# Fitting a minibinder to the helices of a DtxR family repressor

How can a small protein grip a surface where greasy side chains lie beside charged ones? It must cover the former without stranding the latter away from water. That is the problem posed by this site on the DtxR family iron (metal) dependent repressor from Hydrogenispora ethanolica.

Target sequence: MDSTPISPSLEDYLEEILDLKAENGTIRVTDLAEKLQVAKSSVNQAVAKLVDLKLLVHERYGPLELTELGEAKARKVRERHEILKRFFSDILRVDPKTAEKDACSIEHYISPVTMEKLVDYLTGLIQSGPGKGGGTGEKE

Starting binder, 83 residues: GSSSKSERIDRIARKYAEAIGKNYGLSEKVVNEFLDFWRRNKEDLTVDEAEKFVDRLAEKYGVNPLAEAWLHILLLILMRLMN

In silico complex, binder last:
């Protein structure tokens, strides 16, 4: 539908639902509450919002299922997370634990234009290679 | 159309995978296996599948850690472009 940002906490829920689906095949409210260490009432509130946004389908007592839109959005959040994490850990040499924490913190707030510029920068580094003066070199 | 987008992304994949290969001394066989994986899996590739593939590729051919990191980042970028 549109690319309007959802709240950082709802993005976390989508990302966790995607991860749990990959692990278990099916996800229930109880699985999500346990994984996120929050009350079921909090999960139910988030689920209701995600259903209203048409990102999730949930019948009472049934499993949580991502809609096509919900899955697309969850995959984008996960990909954004991993790009940031790998940039921090593997390129900037931040320790893996700090890189994960910072990626989780930043991923929900980075604007699409900034993320696009980061991707452009990374592809430039790929082209220039290690011998081109520190990785941010001029155009070839 | 969507097939035109996918073909453009395949060209991007080749361009940057070959650059990584050149910059880090990866054999043509490693680069081609990376590109074959992308072509077969691009429609529904997950972050976990991408990581597992790069780990297996690096283990199989002894790919150095920085080249491995760039192949992984490239794969994530390609996934972002497809979505």
């Amino acid at each position: 539908m549109d690319s309007t940002p959802i709240s950082p906490s709802l993005e976390d829920y989508l990302e966790e639902i995607l991860d749990l689906k990959a692990e278990n095949g099916t996800i229930r409210v109880t699985d999500l509450a346990e994984k996120l260490q929050v009350a079921k009432s909090s999960v139910n509130q988030a689920v209701a919002k995600l259903v209203d946004l048409k990102l999730l389908v949930h019948e009472r007592y049934g499993p949580l299922e991502l809609t096509e839109l919900g899955e697309a959005k969850a995959r984008k959040v996960r990909e954004r997370h991993e790009i940031l994490k790998r940039f921090f850990s593997d390129i900037l040499r931040v320790d893996p634990k700090t890189a994960e924490k910072d990626a989780c913190s930043i991923e929900h707030y980075i604007s699409p234009v900034t993320m696009e510029k980061l991707v452009d920068y990374l592809t430039g580094l790929i082209q220039s290679g290690p011998g081109k003066g520190g990785g941010t070199g001029e155009k070839e | 159309g969507s097939s035109s987008k996918s073909e453009r992304i395949d060209r991007i994949a080749r361009k940057y995978a070959e650059a990584i290969g050149k910059n880090y001394g990866l054999s043509e066989k490693v680069v081609n296996e990376f590109l074959d994986f992308w072509r077969r899996n691009k429609e529904d590739l997950t972050v976990d599948e991408a990581e597992k593939f790069v780990d297996r590729l690096a283990e199989k051919y002894g790919v150095n850690p920085l080249a491995e990191a760039w192949l992984h980042i490239l794969l994530l970028i390609l996934m972002r472009l497809m979505n």

All structures and outcomes here are model predictions, and experiments might show otherwise. Each design carries one mutation of the template, the best binder so far.

## The helical face and its surroundings

Could mutating binder leucine 76 to tryptophan weaken the interaction?

Prediction: Yes, greatly. In the template, Leu76 rests on target Glu82 and Ile83 from the binder's fourth helix. The design has no reliable pose, perhaps because the indole ring is too bulky.

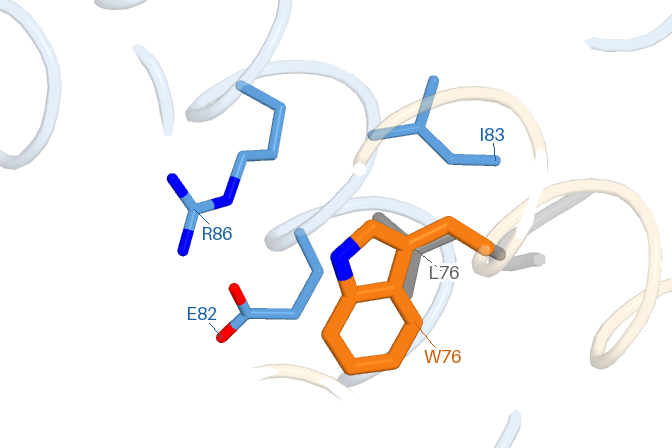
Leucine 76 to tryptophan beside target Glu82, Ile83 and Arg86, with the old side chain gray, the new orange and the target blue. Here and below, any dashes link polar atoms that lie close in one sampled model; some don't hold up in repeat predictions, and the text doesn't count them.

Does the binder gain or lose affinity with isoleucine 20 to histidine?

Prediction: It loses affinity. Ile20, on the first helix, meets target Ile126. Histidine leaves the binding mode uncertain, and its polar ring is probably a poorer partner for hydrocarbon.

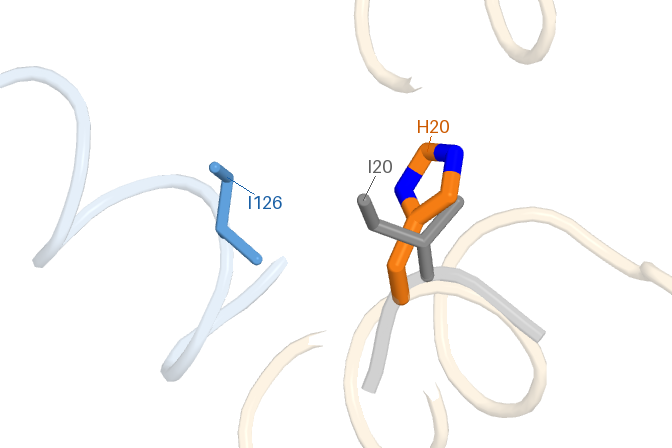
Isoleucine 20 to histidine beside target Ile126.

Does binder asparagine 64 to arginine tighten or loosen the modelled complex?

Prediction: It tightens it, and this design becomes the template. Neither loop residue touches the target steadily, so the effect seems indirect. Binder Asn23 and Tyr24 gain hydrogen bonds to the target backbone at Gln127 and Leu125 respectively, and Tyr24 reaches target Gly129. Meanwhile, Asn23 leaves target Pro130, and binder His72 loses its hydrogen bond to target Arg86.

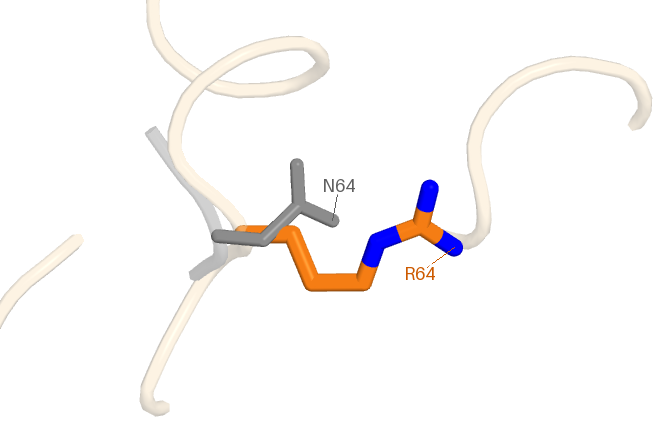
Asparagine 64 to arginine, with no target residue near enough to draw.

Can you tell whether glutamate 51 to tyrosine makes a weaker binder?

Prediction: Yes, much weaker. Glu51, on the binder's third helix, forms a salt bridge with target Arg86. Neutral tyrosine cannot supply that charge, which may explain why no dependable pose emerges.

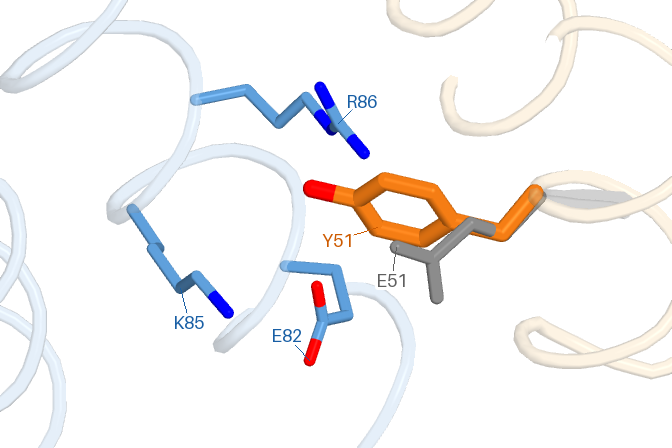
Glutamate 51 to tyrosine, overlaid on the template's pose, near target Glu82, Lys85 and Arg86.

Compared with the template, does binder lysine 22 to arginine gain or lose affinity?

Prediction: It loses a great deal. Neither side chain makes lasting target contact from this first-helix position. Binder Tyr24 loses its hydrogen bond to the backbone of target Leu125, but the contacts hardly explain so large a drop.

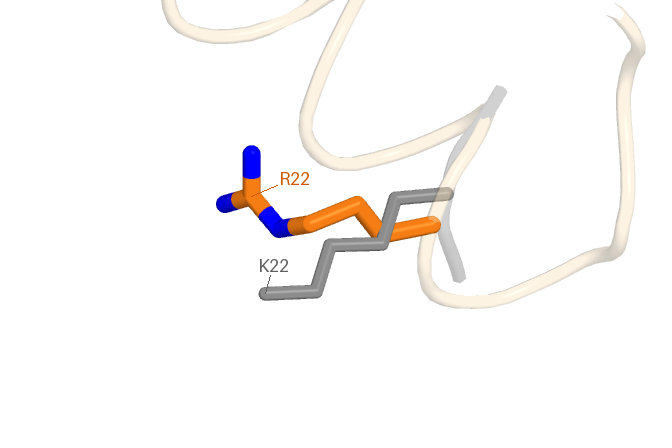
Lysine 22 to arginine, with no target residue in drawing range.

Could binder histidine 72 to asparagine weaken the interaction?

Prediction: Yes, severely. His72, on the fourth helix, lies against target Arg86. The design cannot be placed with confidence, possibly because a small amide offers arginine less surface than a ring does.

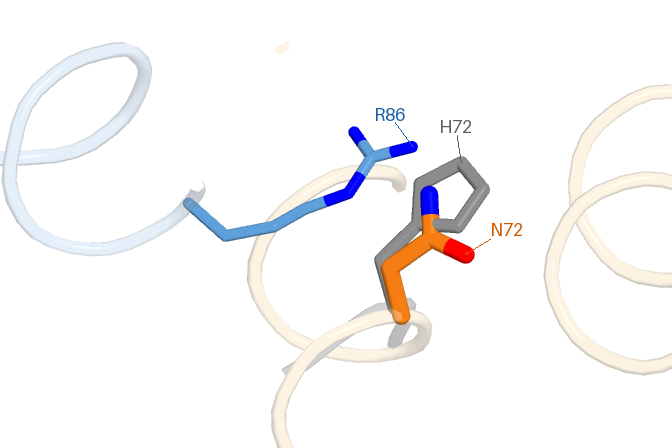
Histidine 72 to asparagine, overlaid on the template's pose, beside target Arg86.

Is affinity gained or lost with binder isoleucine 20 to arginine?

Prediction: Much is lost. The template's contact with target Ile126 gives way to an uncertain pose. Taken with histidine, this suggests that the position prefers a nonpolar side chain.

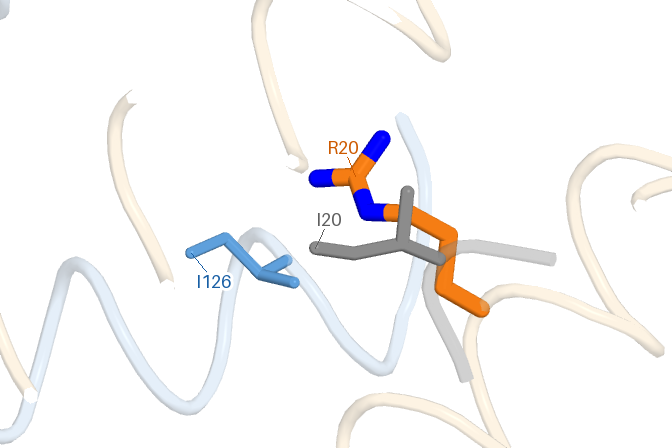
Isoleucine 20 to arginine beside target Ile126.

## The edges of the interface

In the model, does binder arginine 80 to methionine tighten or loosen the complex?

Prediction: It loosens it greatly. Binder Arg80, late in the fourth helix, touches target Ile83 and forms a salt bridge with target Glu116. Methionine yields no trustworthy pose. It lacks both the charge and the flat, polar tip, and this design cannot tell us which matters.

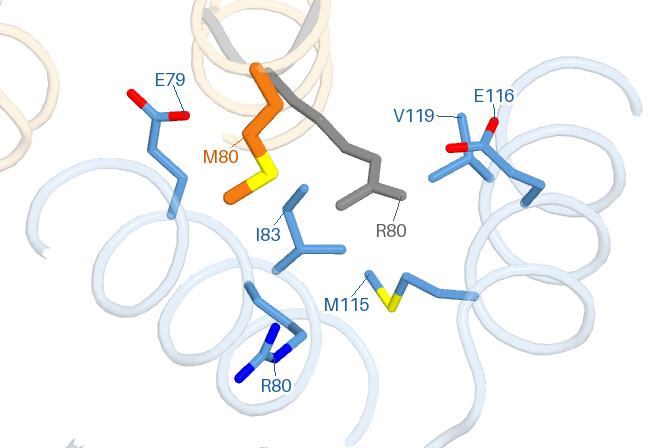
Arginine 80 to methionine, overlaid on the template's pose, near target Glu79, Ile83, Met115 and Glu116.

Would you expect asparagine 83 to methionine to make a weaker binder?

Prediction: Yes, far weaker. Asn83 ends the binder chain and leans on target Lys76. Methionine leaves the placement unresolved, perhaps because these charged surroundings suit an amide better.

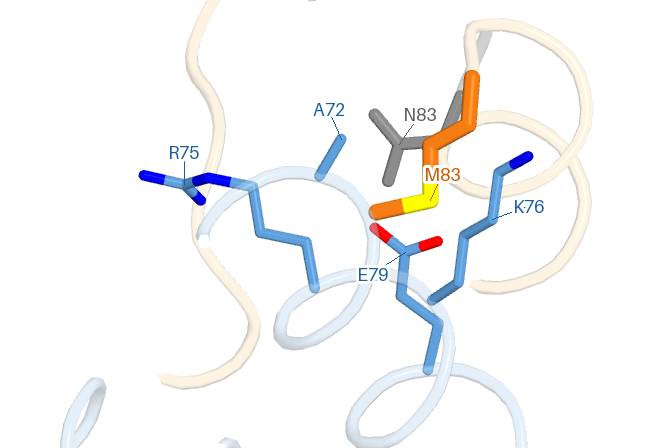
Asparagine 83 to methionine, overlaid on the template's pose, near target Arg75, Lys76 and Glu79.

Against the template, does binder aspartate 44 to valine gain or lose affinity?

Prediction: It loses heavily, with no convincing pose. Asp44 only grazes target Arg75, which explains little. Valine may remove a longer-range attraction or distort the loop that holds this residue.

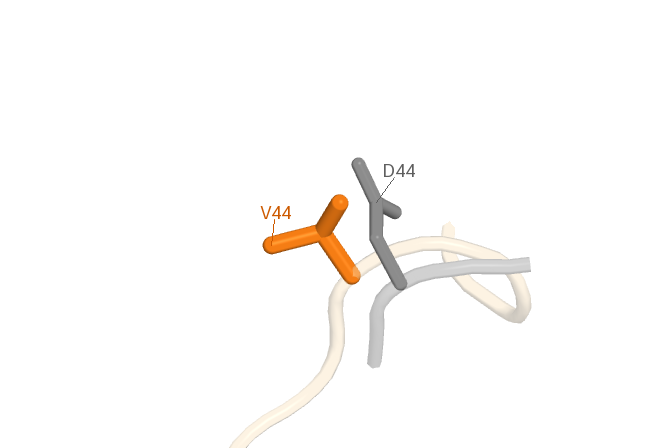
Aspartate 44 to valine, with no target residue close enough to show.

Could binder leucine 45 to glutamate weaken the interaction?

Prediction: Yes, sharply. Leu45, in the same loop, just brushes target Arg75. An acid could in principle pair with that arginine, yet the design finds no settled position.

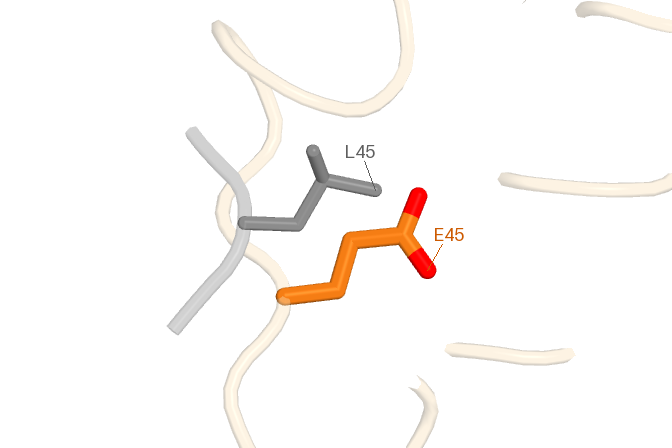
Leucine 45 to glutamate, with no target residue near enough to appear.

Does the binder gain or lose affinity with asparagine 23 to tyrosine?

Prediction: It loses a great deal. Asn23 hydrogen-bonds to the target backbone at Ile126 and Gln127 and touches target Gly129. The tyrosine design has no reliable pose, probably because its long ring cannot reproduce the amide's close approach.

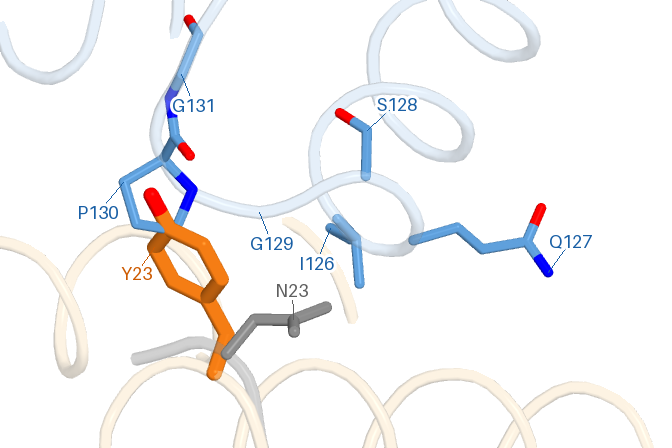
Asparagine 23 to tyrosine, overlaid on the template's pose, beside target Ile126 through Gly131.

Does binder leucine 45 to aspartate tighten or loosen the modelled complex?

Prediction: It loosens it drastically, leaving the pose in doubt. Leucine's faint contact with target Arg75 accounts poorly for this. Since both acids fare badly, leucine may be supporting the binder's own fold.

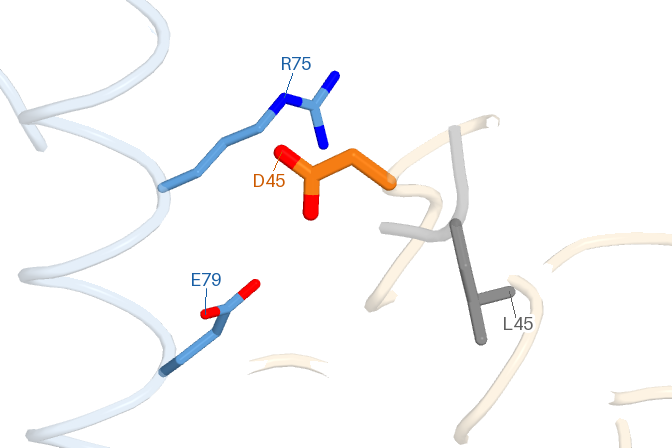
Leucine 45 to aspartate, overlaid on the template's pose, near target Arg75 and Glu79.

## Along the fourth helix

Might alanine 69 to serine make a weaker binder?

Prediction: Not weaker but stronger, and this design becomes the template, with Arg64 retained. Binder Ala69 sits against target Asp90. Serine keeps that contact and adds a hydrogen bond, so the likely benefit is a polar partner for the aspartate at little cost in space.

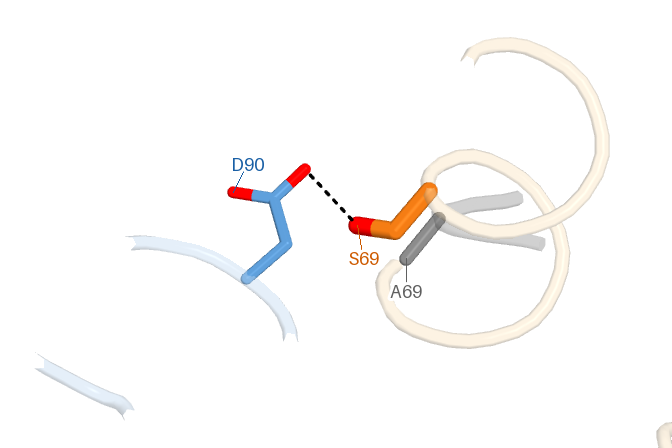
Alanine 69 to serine beside target Asp90.

Relative to the template, does binder isoleucine 73 to leucine gain or lose affinity?

Prediction: It loses affinity. Both side chains meet target Arg86 and Ile91. Leucine also reaches target Ile83, and binder His72 regains its hydrogen bond to Arg86. These added contacts do not explain the loss, though isoleucine's branching may fit better.

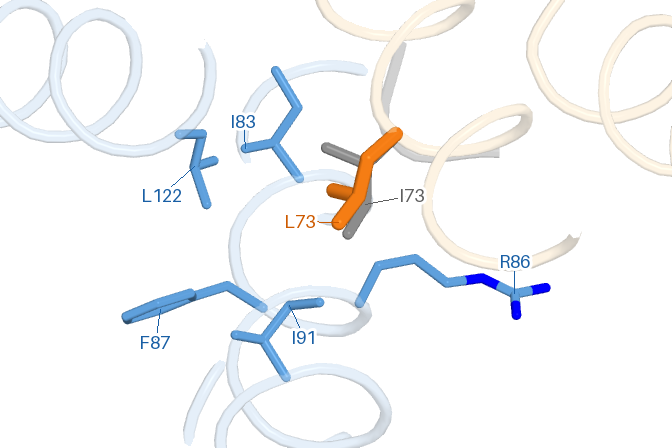
Isoleucine 73 to leucine among target Ile83, Arg86, Phe87, Ile91 and Leu122.

Could binder arginine 80 to alanine weaken the interaction?

Prediction: Yes, greatly. In the current template, Arg80 lies across target Ile83 and Met115. Alanine scarcely reaches target Glu79 and Ile83, presumably leaving that surface poorly covered.

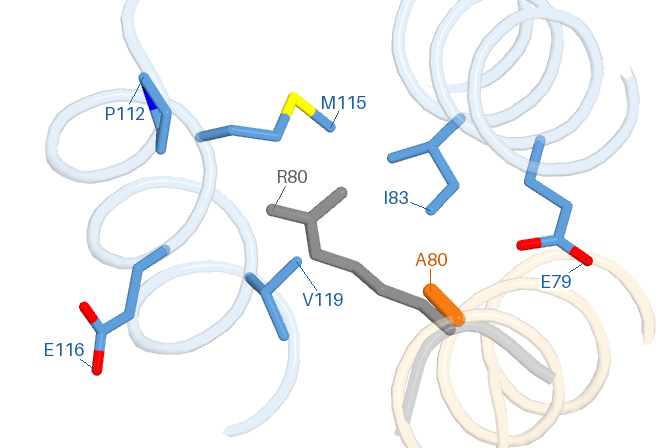
Arginine 80 to alanine near target Glu79, Ile83, Met115 and Val119.

Is affinity gained or lost with binder isoleucine 77 to valine?

Prediction: Neither; it is about the same, and the template stays. Ile77 touches target Val119, Leu122 and Thr123, while the shorter valine keeps only Val119. Binder His72 recovers its hydrogen bond to target Arg86, which might offset the lost packing.

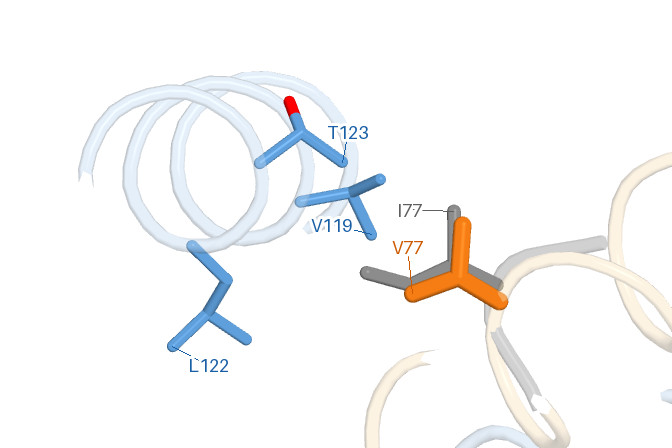
Isoleucine 77 to valine beside target Val119, Leu122 and Thr123.

In the model, does binder arginine 80 to tyrosine tighten or loosen the complex?

Prediction: It tightens it, and the mutation is kept. Tyrosine preserves the contacts with target Ile83 and Met115 and adds target Lys76, Glu79 and Val119, although binder Asp48 loses a salt bridge to target Arg78. Positive charge thus appears dispensable at position 80. Given the methionine and alanine results, a long side chain with a flat, polar end seems to suit this mixed surface.

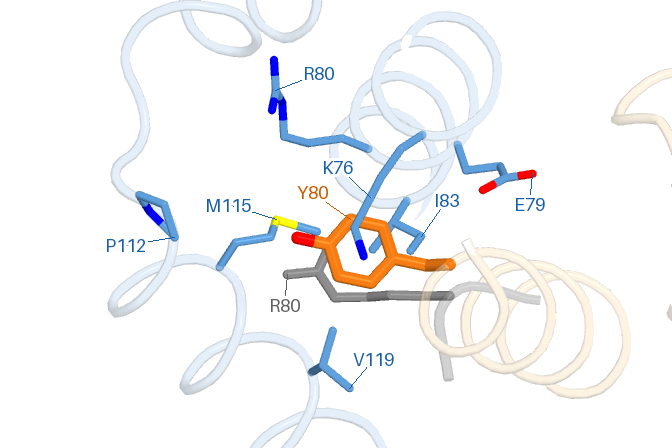
Arginine 80 to tyrosine among target Lys76, Glu79, Ile83, Met115 and Val119.

## The interface as a whole

The best design combines asparagine 64 to arginine, alanine 69 to serine and arginine 80 to tyrosine. It is predicted to bind far better than the starting binder, with a confidently modelled interface.

Final sequence: GSSSKSERIDRIARKYAEAIGKNYGLSEKVVNEFLDFWRRNKEDLTVDEAEKFVDRLAEKYGVRPLAESWLHILLLILMYLMN

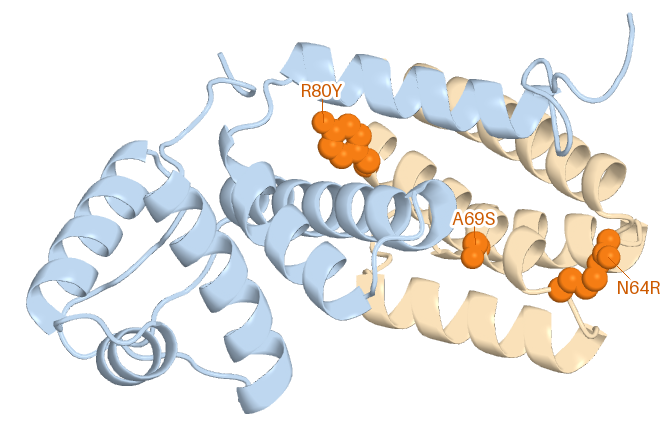
The final complex, with the target pale blue, the binder pale orange and the mutated side chains as orange spheres.

What does this target want? The predictions favor a nonpolar core. Binder Ile20 covers target Ile126, alongside Tyr16 and Trp70, which are untested here. On the fourth helix, isoleucine is preferred to leucine at 73, leucine to tryptophan at 76, and either isoleucine or valine serves at 77. Tyrosine at binder position 80 spans the target's greasy and charged residues.

Around that core, the predictions favor well-matched polar partners: binder Ser69 for target Asp90, binder Glu51 and His72 for target Arg86, binder Asn23 for the target backbone at Ile126, and binder Asn83 for target Lys76 and Glu79. Arg64 appears to help indirectly.

They argue against polar residues at binder position 20, bulky rings at 23 or 76, alanine or methionine at 80, and acids at 45. They also favor keeping binder Lys22 and Asp44, a reminder that a residue with little or no target contact is not necessarily free to change.